# Designing a nanobody against the thioesterase THEM4

The target is acyl-coenzyme A thioesterase THEM4 from a candidate bacterial phylum, and the sequence here may represent a single domain.

Target sequence: MSTKRNSNCFACGKDNPIGLHLEVESRDGVARVEFTPTSRYEGYSGYTHGGIISTLLDEVMAWAAKSLGIKTMTAELAVRFKEPVPIDKPIKIEGKITDIRKKLLYGESRIYDEKNKVLATATGKLVGME

The binder is a 117-residue nanobody with three binding loops, CDR1 to CDR3.

Starting sequence: DVQLVESGGGVVQPGGSLRLSCVASGYTLSDFLMGWYRQAPGKEREKVAHITSDGFTFYADSAKGRFTISRDESKNTVYLQMNSLRPEDTAAYYCRAINLKEAASYWGQGTLVTVSS

The two are predicted to dock like this:
Amino acid sequence: MSTKRNSNCFACGKDNPIGLHLEVESRDGVARVEFTPTSRYEGYSGYTHGGIISTLLDEVMAWAAKSLGIKTMTAELAVRFKEPVPIDKPIKIEGKITDIRKKLLYGESRIYDEKNKVLATATGKLVGME
Amino acid sequence: DVQLVESGGGVVQPGGSLRLSCVASGYTLSDFLMGWYRQAPGKEREKVAHITSDGFTFYADSAKGRFTISRDESKNTVYLQMNSLRPEDTAAYYCRAINLKEAASYWGQGTLVTVSS
């Protein structure tokens, strides 16, 4: 039923041996995390796999929703890959819930490099559960 | 400035009912996601219920079927009707107002609910 701190979540679960182990900070509908992709997460040589990028963008929206006290499941995720995300360079990922209409939460997220250049963006629809 | 004042707490027997009120001042409720939270001694604060600006409600599993969140915009007030109260509902109950656009929330000071024989 509820596995909170010992979850096997690929993104934030501390018990998943192949997970990202993200430590997301969130409050009042916004969330952020810093992450440095290693070669374990390569897609094309030297660059982070698009699936990992998508996972990062989705996770911060889910944490932003959790900070509002609402459990969610992602129903739609639309990702725009603007620039390659190099491995071994730190990135910042930020997400926010921008609106709630009935049970749907609308989110946005972005990935930035060290100089605050936007590397990727996402929008999402999250279904509120409880 | 935004302020939230809870009231309606007290001592009741198991099976009893209470209605909590949260009166907001400094703005209108229609701009906020409103919620009730509770914290029992030695436990973390947990969600009980939310009501969105368009009136949609969410409930924690522990509250479903027994508690009802509602609002009255003319009185700038959010309510929590608590029925079939159990000893495990004993906690301080807090009102929370969240403004999504500003990424800010406000909390009341709380009202105590004690359920015991």

Numbering runs sequentially along each chain, rather than by an antibody scheme. The target site includes helix residues S67 and L68, strand residues V30 and I97 to R101, and loop residues D28, G69, I70, K102, K103 and E130.

All structures and outcomes here are computed, with designs judged at their predicted interfaces, and none is measured. Each trial mutates the reference, which is the best nanobody so far.

## 1. F56G, R96N and L100N

The binder's F56, in CDR2, lies against target K102 and K103. In CDR3, R96 forms a salt bridge with target D28 and a hydrogen bond to the S67 backbone, while L100 contacts target L68, D99 and I100. What happens when all three are replaced?

Result: The mutations are predicted to impair binding severely, and no reliable pose emerges. Losing a charge pair and two hydrophobic side chains at once may be too much, though their effects cannot be separated.

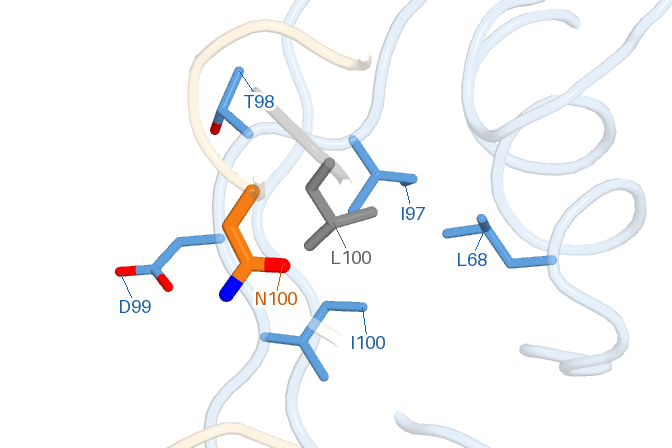
L100N beside target L68 and I97 to I100, with the old side chain gray, the new one orange and target residues blue. Dashes in these pictures mark polar contacts in a single prediction; the text goes by what most predictions agree on, which may be fewer bonds.

## 2. L33F, F58A and S105I

In the binder, L33 (CDR1) touches target L68, F58 (CDR2) covers target I70, K103, G128 and E130, and S105 (CDR3) hydrogen-bonds to target D28. How does this redistribution of bulk fare?

Result: It is predicted to impair binding greatly, and the pose shifts. F33 additionally reaches target I100, A58 has no lasting contact, and I105 meets D28 without a hydrogen bond. Binder I98 and L100 both leave target L68, which may be the real cost.

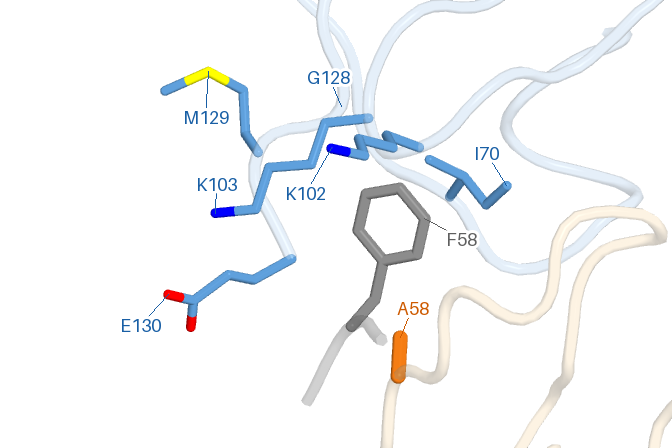
F58A with target I70, K103, G128 and E130.

## 3. F56G and Y59F

Both positions are in CDR2, where F56 rests on target K102 and K103 and Y59 only grazes target E130. What follows from removing a whole side chain and a hydroxyl?

Result: Predicted binding is essentially unchanged, and the reference stays. G56 hardly reaches K102, while F59 still grazes E130. Binder D54 and T57 gain backbone hydrogen bonds to target K102 and K103, and T52 meets target I100, perhaps compensating for the missing ring.

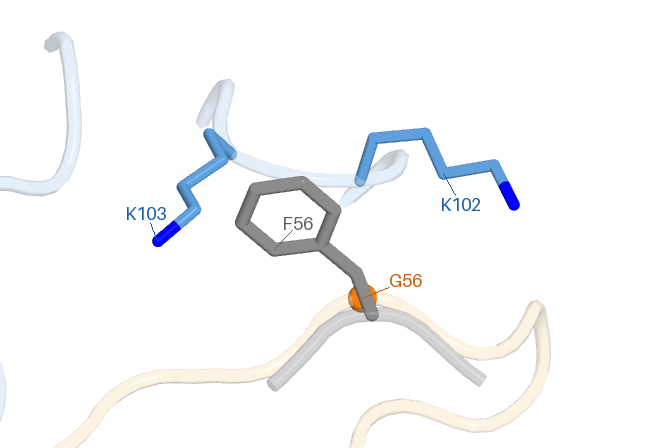
F56G next to target K102 and K103.

## 4. L29V, F56Y and I98V

L29 in CDR1 has no stable target contact, F56 lies on the target's two lysines, and I98 in CDR3 touches target L68. Do three conservative mutations matter?

Result: Together they are predicted to improve binding, and all three enter the reference. Y56 and V98 keep their predecessors' partners, and V29 stays clear of the target. Framework D61 no longer sits near target E130, possibly easing repulsion between like charges. No single mutation can take the credit.

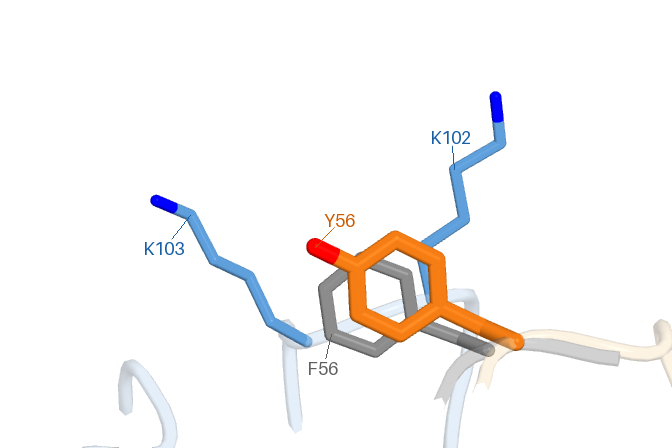
F56Y alongside target K102 and K103.

## 5. D54L and A103Q

D54 in CDR2 contacts target R101 and K102 and hydrogen-bonds to the K102 backbone. A103 in CDR3 brushes target D28 and V30. What do leucine and glutamine do here?

Result: The pair is predicted to impair binding sharply, leaving no trustworthy pose. Leucine cannot offer aspartate's charge or side-chain hydrogen bonding to this basic patch, although crowding by glutamine could also contribute.

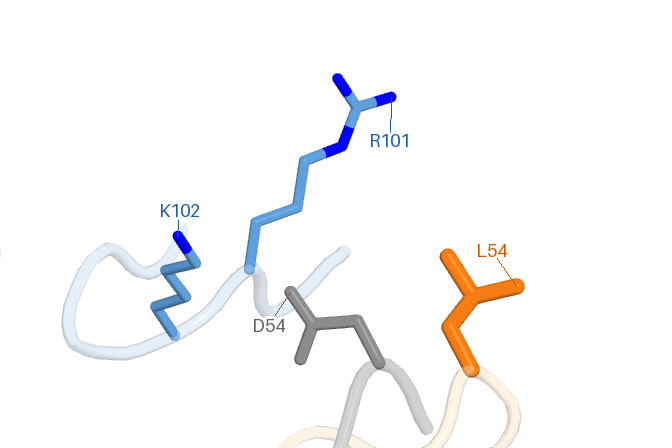
D54L near target R101 and K102.

## 6. L100F

Binder L100 sits against target L68, D99 and I100. How does an aromatic ring compare?

Result: Phenylalanine is predicted to impair binding heavily. It keeps those partners and adds target I97 and T98, so the contacts alone do not explain the loss. A rigid, flat ring may fit this surface less well than a branched aliphatic chain.

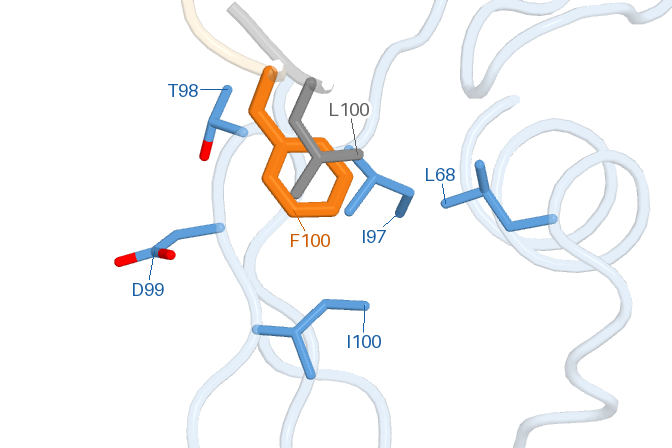
L100F with target L68 and I97 to I100.

## 7. L33M, Y59F and R96L

Binder L33 now lightly touches target L68 and I100, Y59 has no steady partner, and R96 holds target D28 and the S67 backbone. What does a more hydrophobic set achieve?

Result: These mutations are predicted to impair binding. M33 settles on L68 and F59 skims target E130, but L96 makes no lasting contact. Framework Y37 also loses its hydrogen bond to the target L68 backbone, although binder H50 gains one. Losing arginine's polar links is a likely cause.

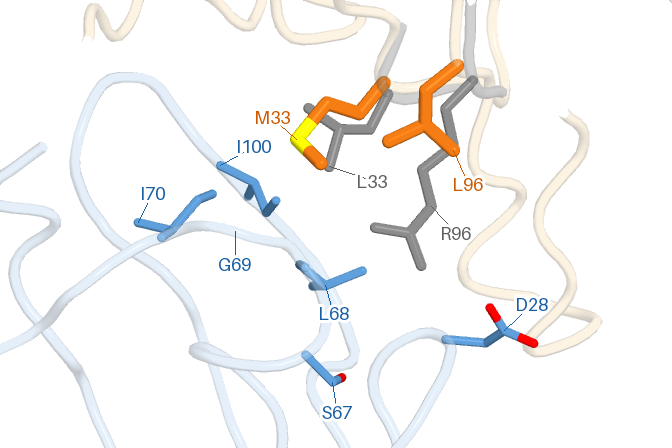
L33M and R96L among target D28, S67, L68 and I100.

## 8. L100R

The neighbours of binder L100 are target L68, I100 and the acidic D99. What if it becomes positively charged?

Result: Arginine is predicted to impair binding substantially. It forms a salt bridge with D99 but gives up target L68 and I100, while binder F32 moves against target D99 and I100. The charge pair apparently cannot repay the lost hydrophobic packing.

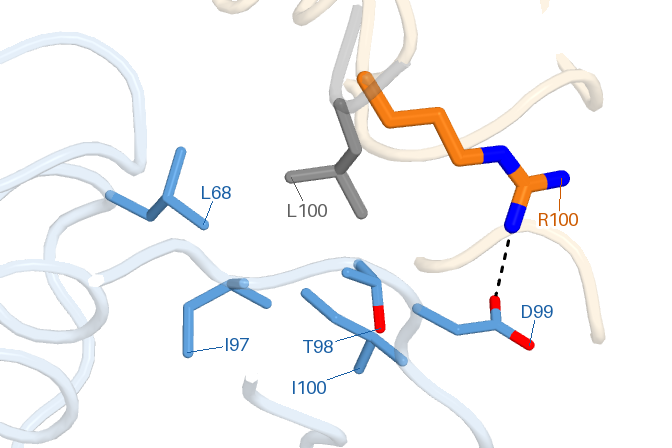
L100R beside target L68, D99 and I100.

## 9. S53M and L100I

S53 in CDR2 makes no steady contact, and binder L100 still touches target L68, D99 and I100. How do methionine and a leucine isomer perform?

Result: The combination is predicted to improve binding and becomes the reference. Binder I100 keeps target L68 and I100 and trades D99 for T98, while M53 just reaches target D99 and I100. Binder K47 and H50 gain hydrogen bonds to the backbones of target E130 and L68, respectively. Isoleucine may fit more snugly, but methionine could share the credit.

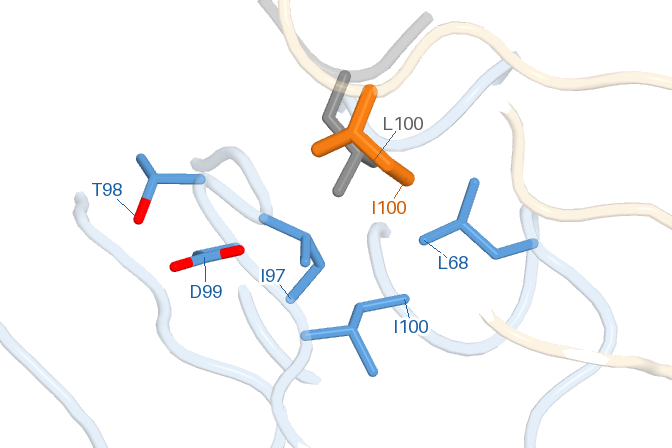
L100I with target L68, T98, D99 and I100.

## 10. Y56D

Binder Y56 lies along target K102 and K103. How does an acid fare beside two lysines?

Result: Aspartate is predicted to impair binding. It touches only K102 and forms no salt bridge. Hydrogen bonds from binder Y37, H50 and K47 to the target backbone also disappear. Lysines have long hydrocarbon stems, which a ring probably covers better than a short, charged group.

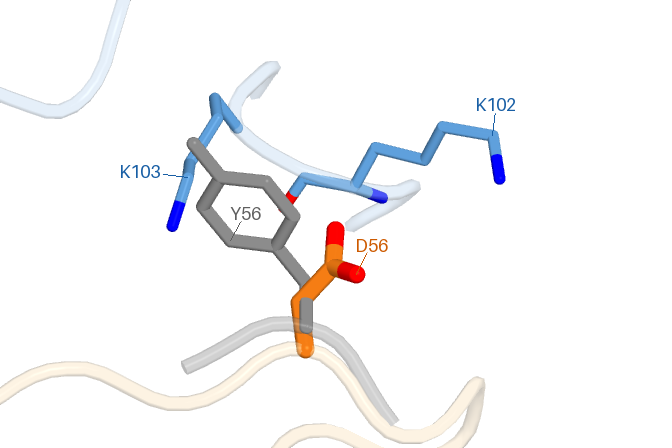
Y56D facing target K102 and K103.

## 11. Y56N

Asparagine resembles aspartate in size but is neutral. What happens when it replaces Y56 against the same target lysines?

Result: This mutation is predicted to impair binding severely. Target K103 is again lost, as are the bonds from binder K47 and H50 to the target backbone. Aspartate's charge may have softened the previous loss, but the contacts do not explain the difference.

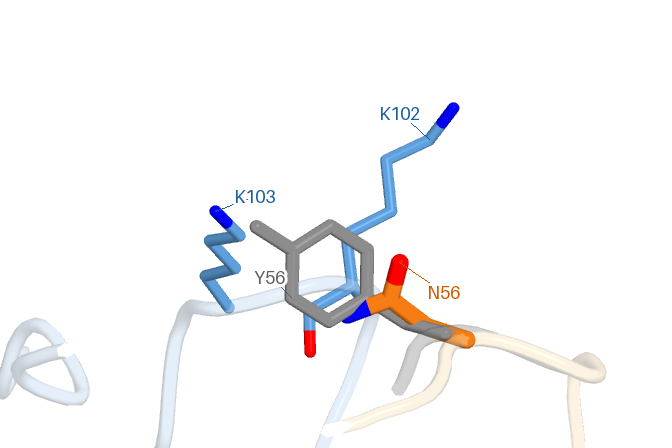
Y56N beside target K102 and K103.

## 12. L33I and D54T

Binder L33 now contacts target L68, I70 and I100, and D54 hydrogen-bonds to the target K102 backbone. What is the effect of two beta-branched replacements?

Result: They are predicted to impair binding greatly, with no dependable pose. This echoes trial 5 and suggests that D54 matters, but both trials include a second mutation, and isoleucine could disturb the hydrophobic contacts.

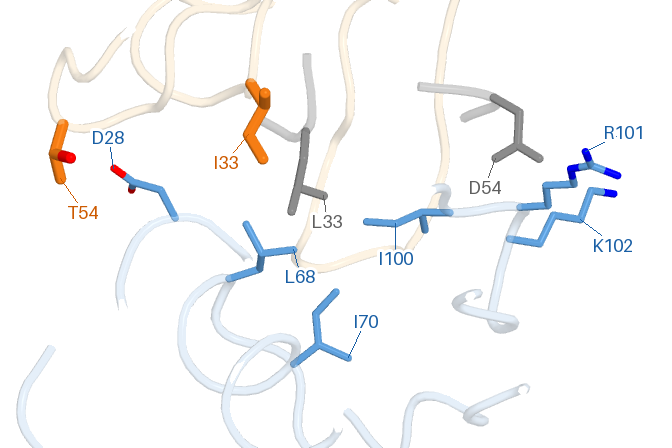
L33I and D54T near target L68, I70, I100 and K102.

## 13. F58G

Binder F58 spreads across target I70, K103, G128 and E130. What happens without its side chain?

Result: Glycine is predicted to improve binding and joins the reference. G58 only grazes E130, but framework K47 exchanges its bond to the E130 backbone for a salt bridge with that residue. Binder H50 moves from target L68 and G69 onto I70. Removing the ring may give these neighbours room, and it suggests that F58A need not be the culprit in trial 2.

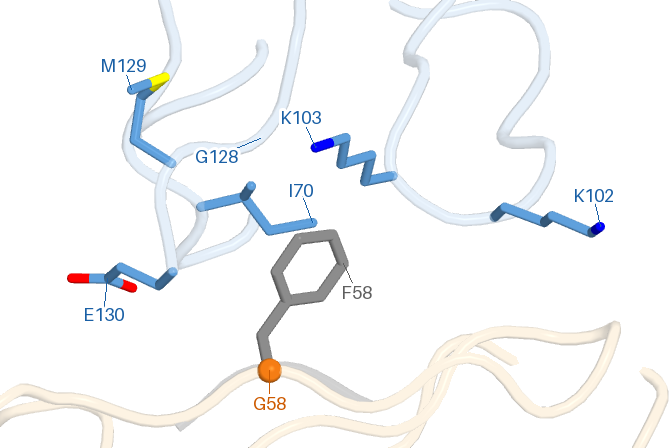
F58G with target I70, K103, G128 and E130.

## 14. Y56Q and R96Q

Binder Y56 covers target K102 and K103, while R96 links to target D28 and S67. How does glutamine serve at both positions?

Result: The pair is predicted to impair binding markedly. Q56 reaches only K102, Q96 has no stable partner, and binder Y37 loses its bond to target L68. A neutral amide seems to substitute for neither the ring nor the positive charge.

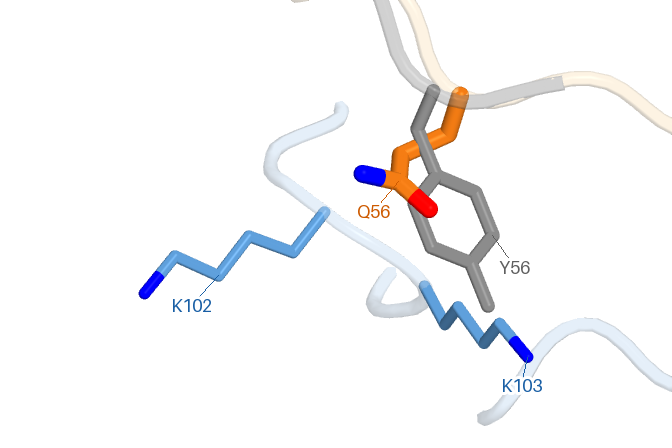
Y56Q against target K102 and K103.

## 15. T52W, Y56W and S105R

T52 in CDR2 touches target I100, Y56 lies on the target lysines, and S105 hydrogen-bonds to target D28. What do three larger side chains bring?

Result: They are predicted to impair binding drastically, and the nanobody docks differently. W52 meets target G29, V30, K96 and the I97 backbone, W56 meets target K96, E108 and R110, and R105 lands on target I100. The original arrangement probably cannot hold so much bulk.

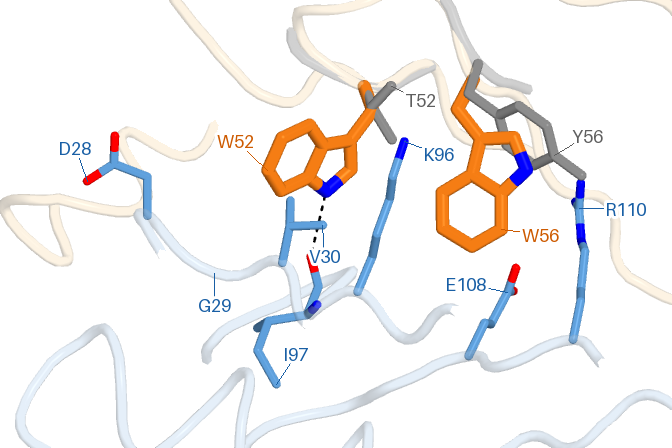
T52W and Y56W, with the old binder laid onto the new pose, near target V30, K96, I97, E108 and R110.

## 16. Y56P

Proline offers a small nonpolar ring and constrains the backbone. How does it compare with Y56 on target K102 and K103?

Result: Proline is predicted to impair binding. It retains both lysine contacts, but binder K47 loses its salt bridge with target E130. Touching both lysines is evidently not enough, and the shape of CDR2 may matter too.

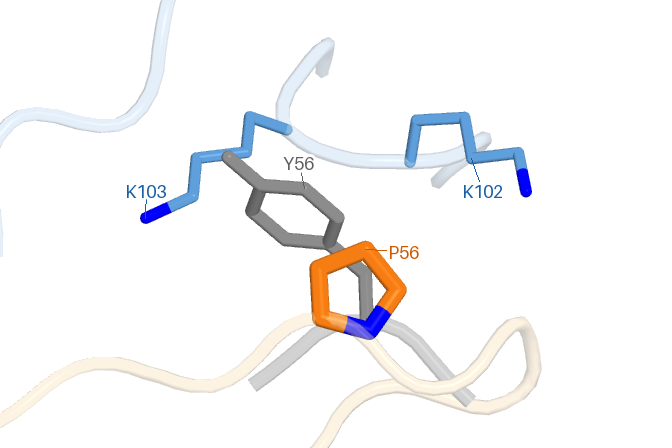
Y56P next to target K102 and K103.

## 17. T52I, G58E and A104V

Binder T52 contacts target I100, G58 skims target E130, and A104 in CDR3 brushes target D28. What comes of enlarging each?

Result: The set is predicted to impair binding. I52 and V104 keep the same partners, while E58 presses against E130, where like charges may repel. Binder D54 also stops packing against target R101 and K102, and L33 leaves target I70.

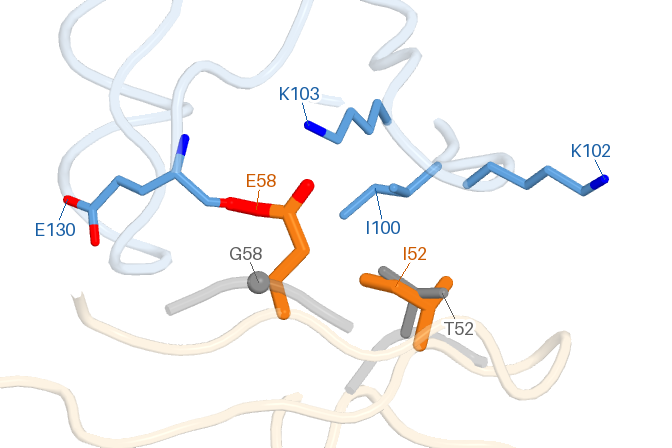
T52I and G58E among target I100, K102, K103 and E130.

## 18. H50I and R96Y

H50 in CDR2 rests on target I70, and R96 engages target D28 and the S67 backbone. How do isoleucine and tyrosine compare?

Result: Together they are predicted to impair binding strongly. I50 keeps I70, but Y96 only skims target D28, S67 and L68. Binder L33 leaves target L68 and I70, and Y37 loses its bond to L68. The missing salt bridge is again a plausible cause.

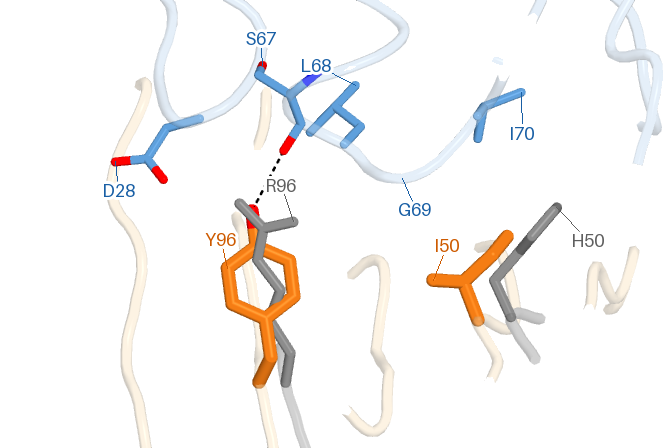
R96Y and H50I with target D28, S67, L68 and I70.

## The final design

The best design comes from trial 13 and carries L29V, S53M, F56Y, F58G, I98V and L100I. It is predicted to bind far better than the starting nanobody, with a confidently modelled interface.

Final sequence: DVQLVESGGGVVQPGGSLRLSCVASGYTVSDFLMGWYRQAPGKEREKVAHITMDGYTGYADSAKGRFTISRDESKNTVYLQMNSLRPEDTAAYYCRAVNIKEAASYWGQGTLVTVSS

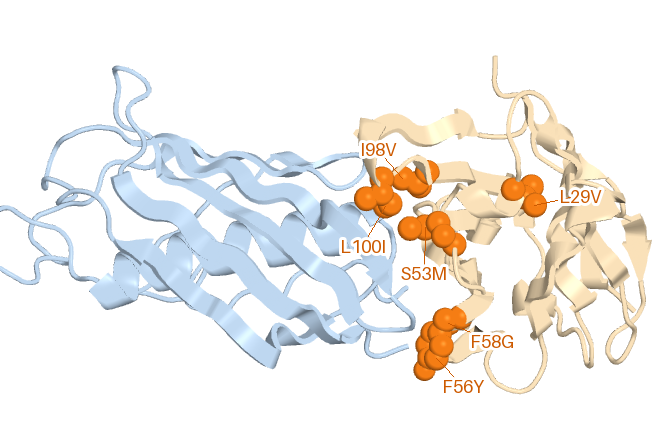
The final complex, with the target pale blue, the binder pale orange and the side chains that differ from the start as orange spheres.

## What this target wants

The predictions favor aliphatic packing on the target's hydrophobic residues L68, I70 and I100, supplied by binder L33, V98 and I100. At binder position 100, they favor isoleucine or leucine over phenylalanine or arginine.

Around this patch, they favor polar anchors. Binder R96 and S105 hold target D28, K47 pairs with target E130, Y37 bonds to the target L68 backbone, and D54 to the K102 backbone. Every design replacing R96 or D54 fares worse, though always with other mutations present.

At binder position 56, the predictions favor tyrosine across target K102 and K103 over aspartate, asparagine or proline, although glycine is tolerated in one earlier combination. At position 58, they favor glycine over phenylalanine. They argue against adding several bulky residues together, and possibly against an acid beside target E130. More contacts alone do not make a better predicted binder.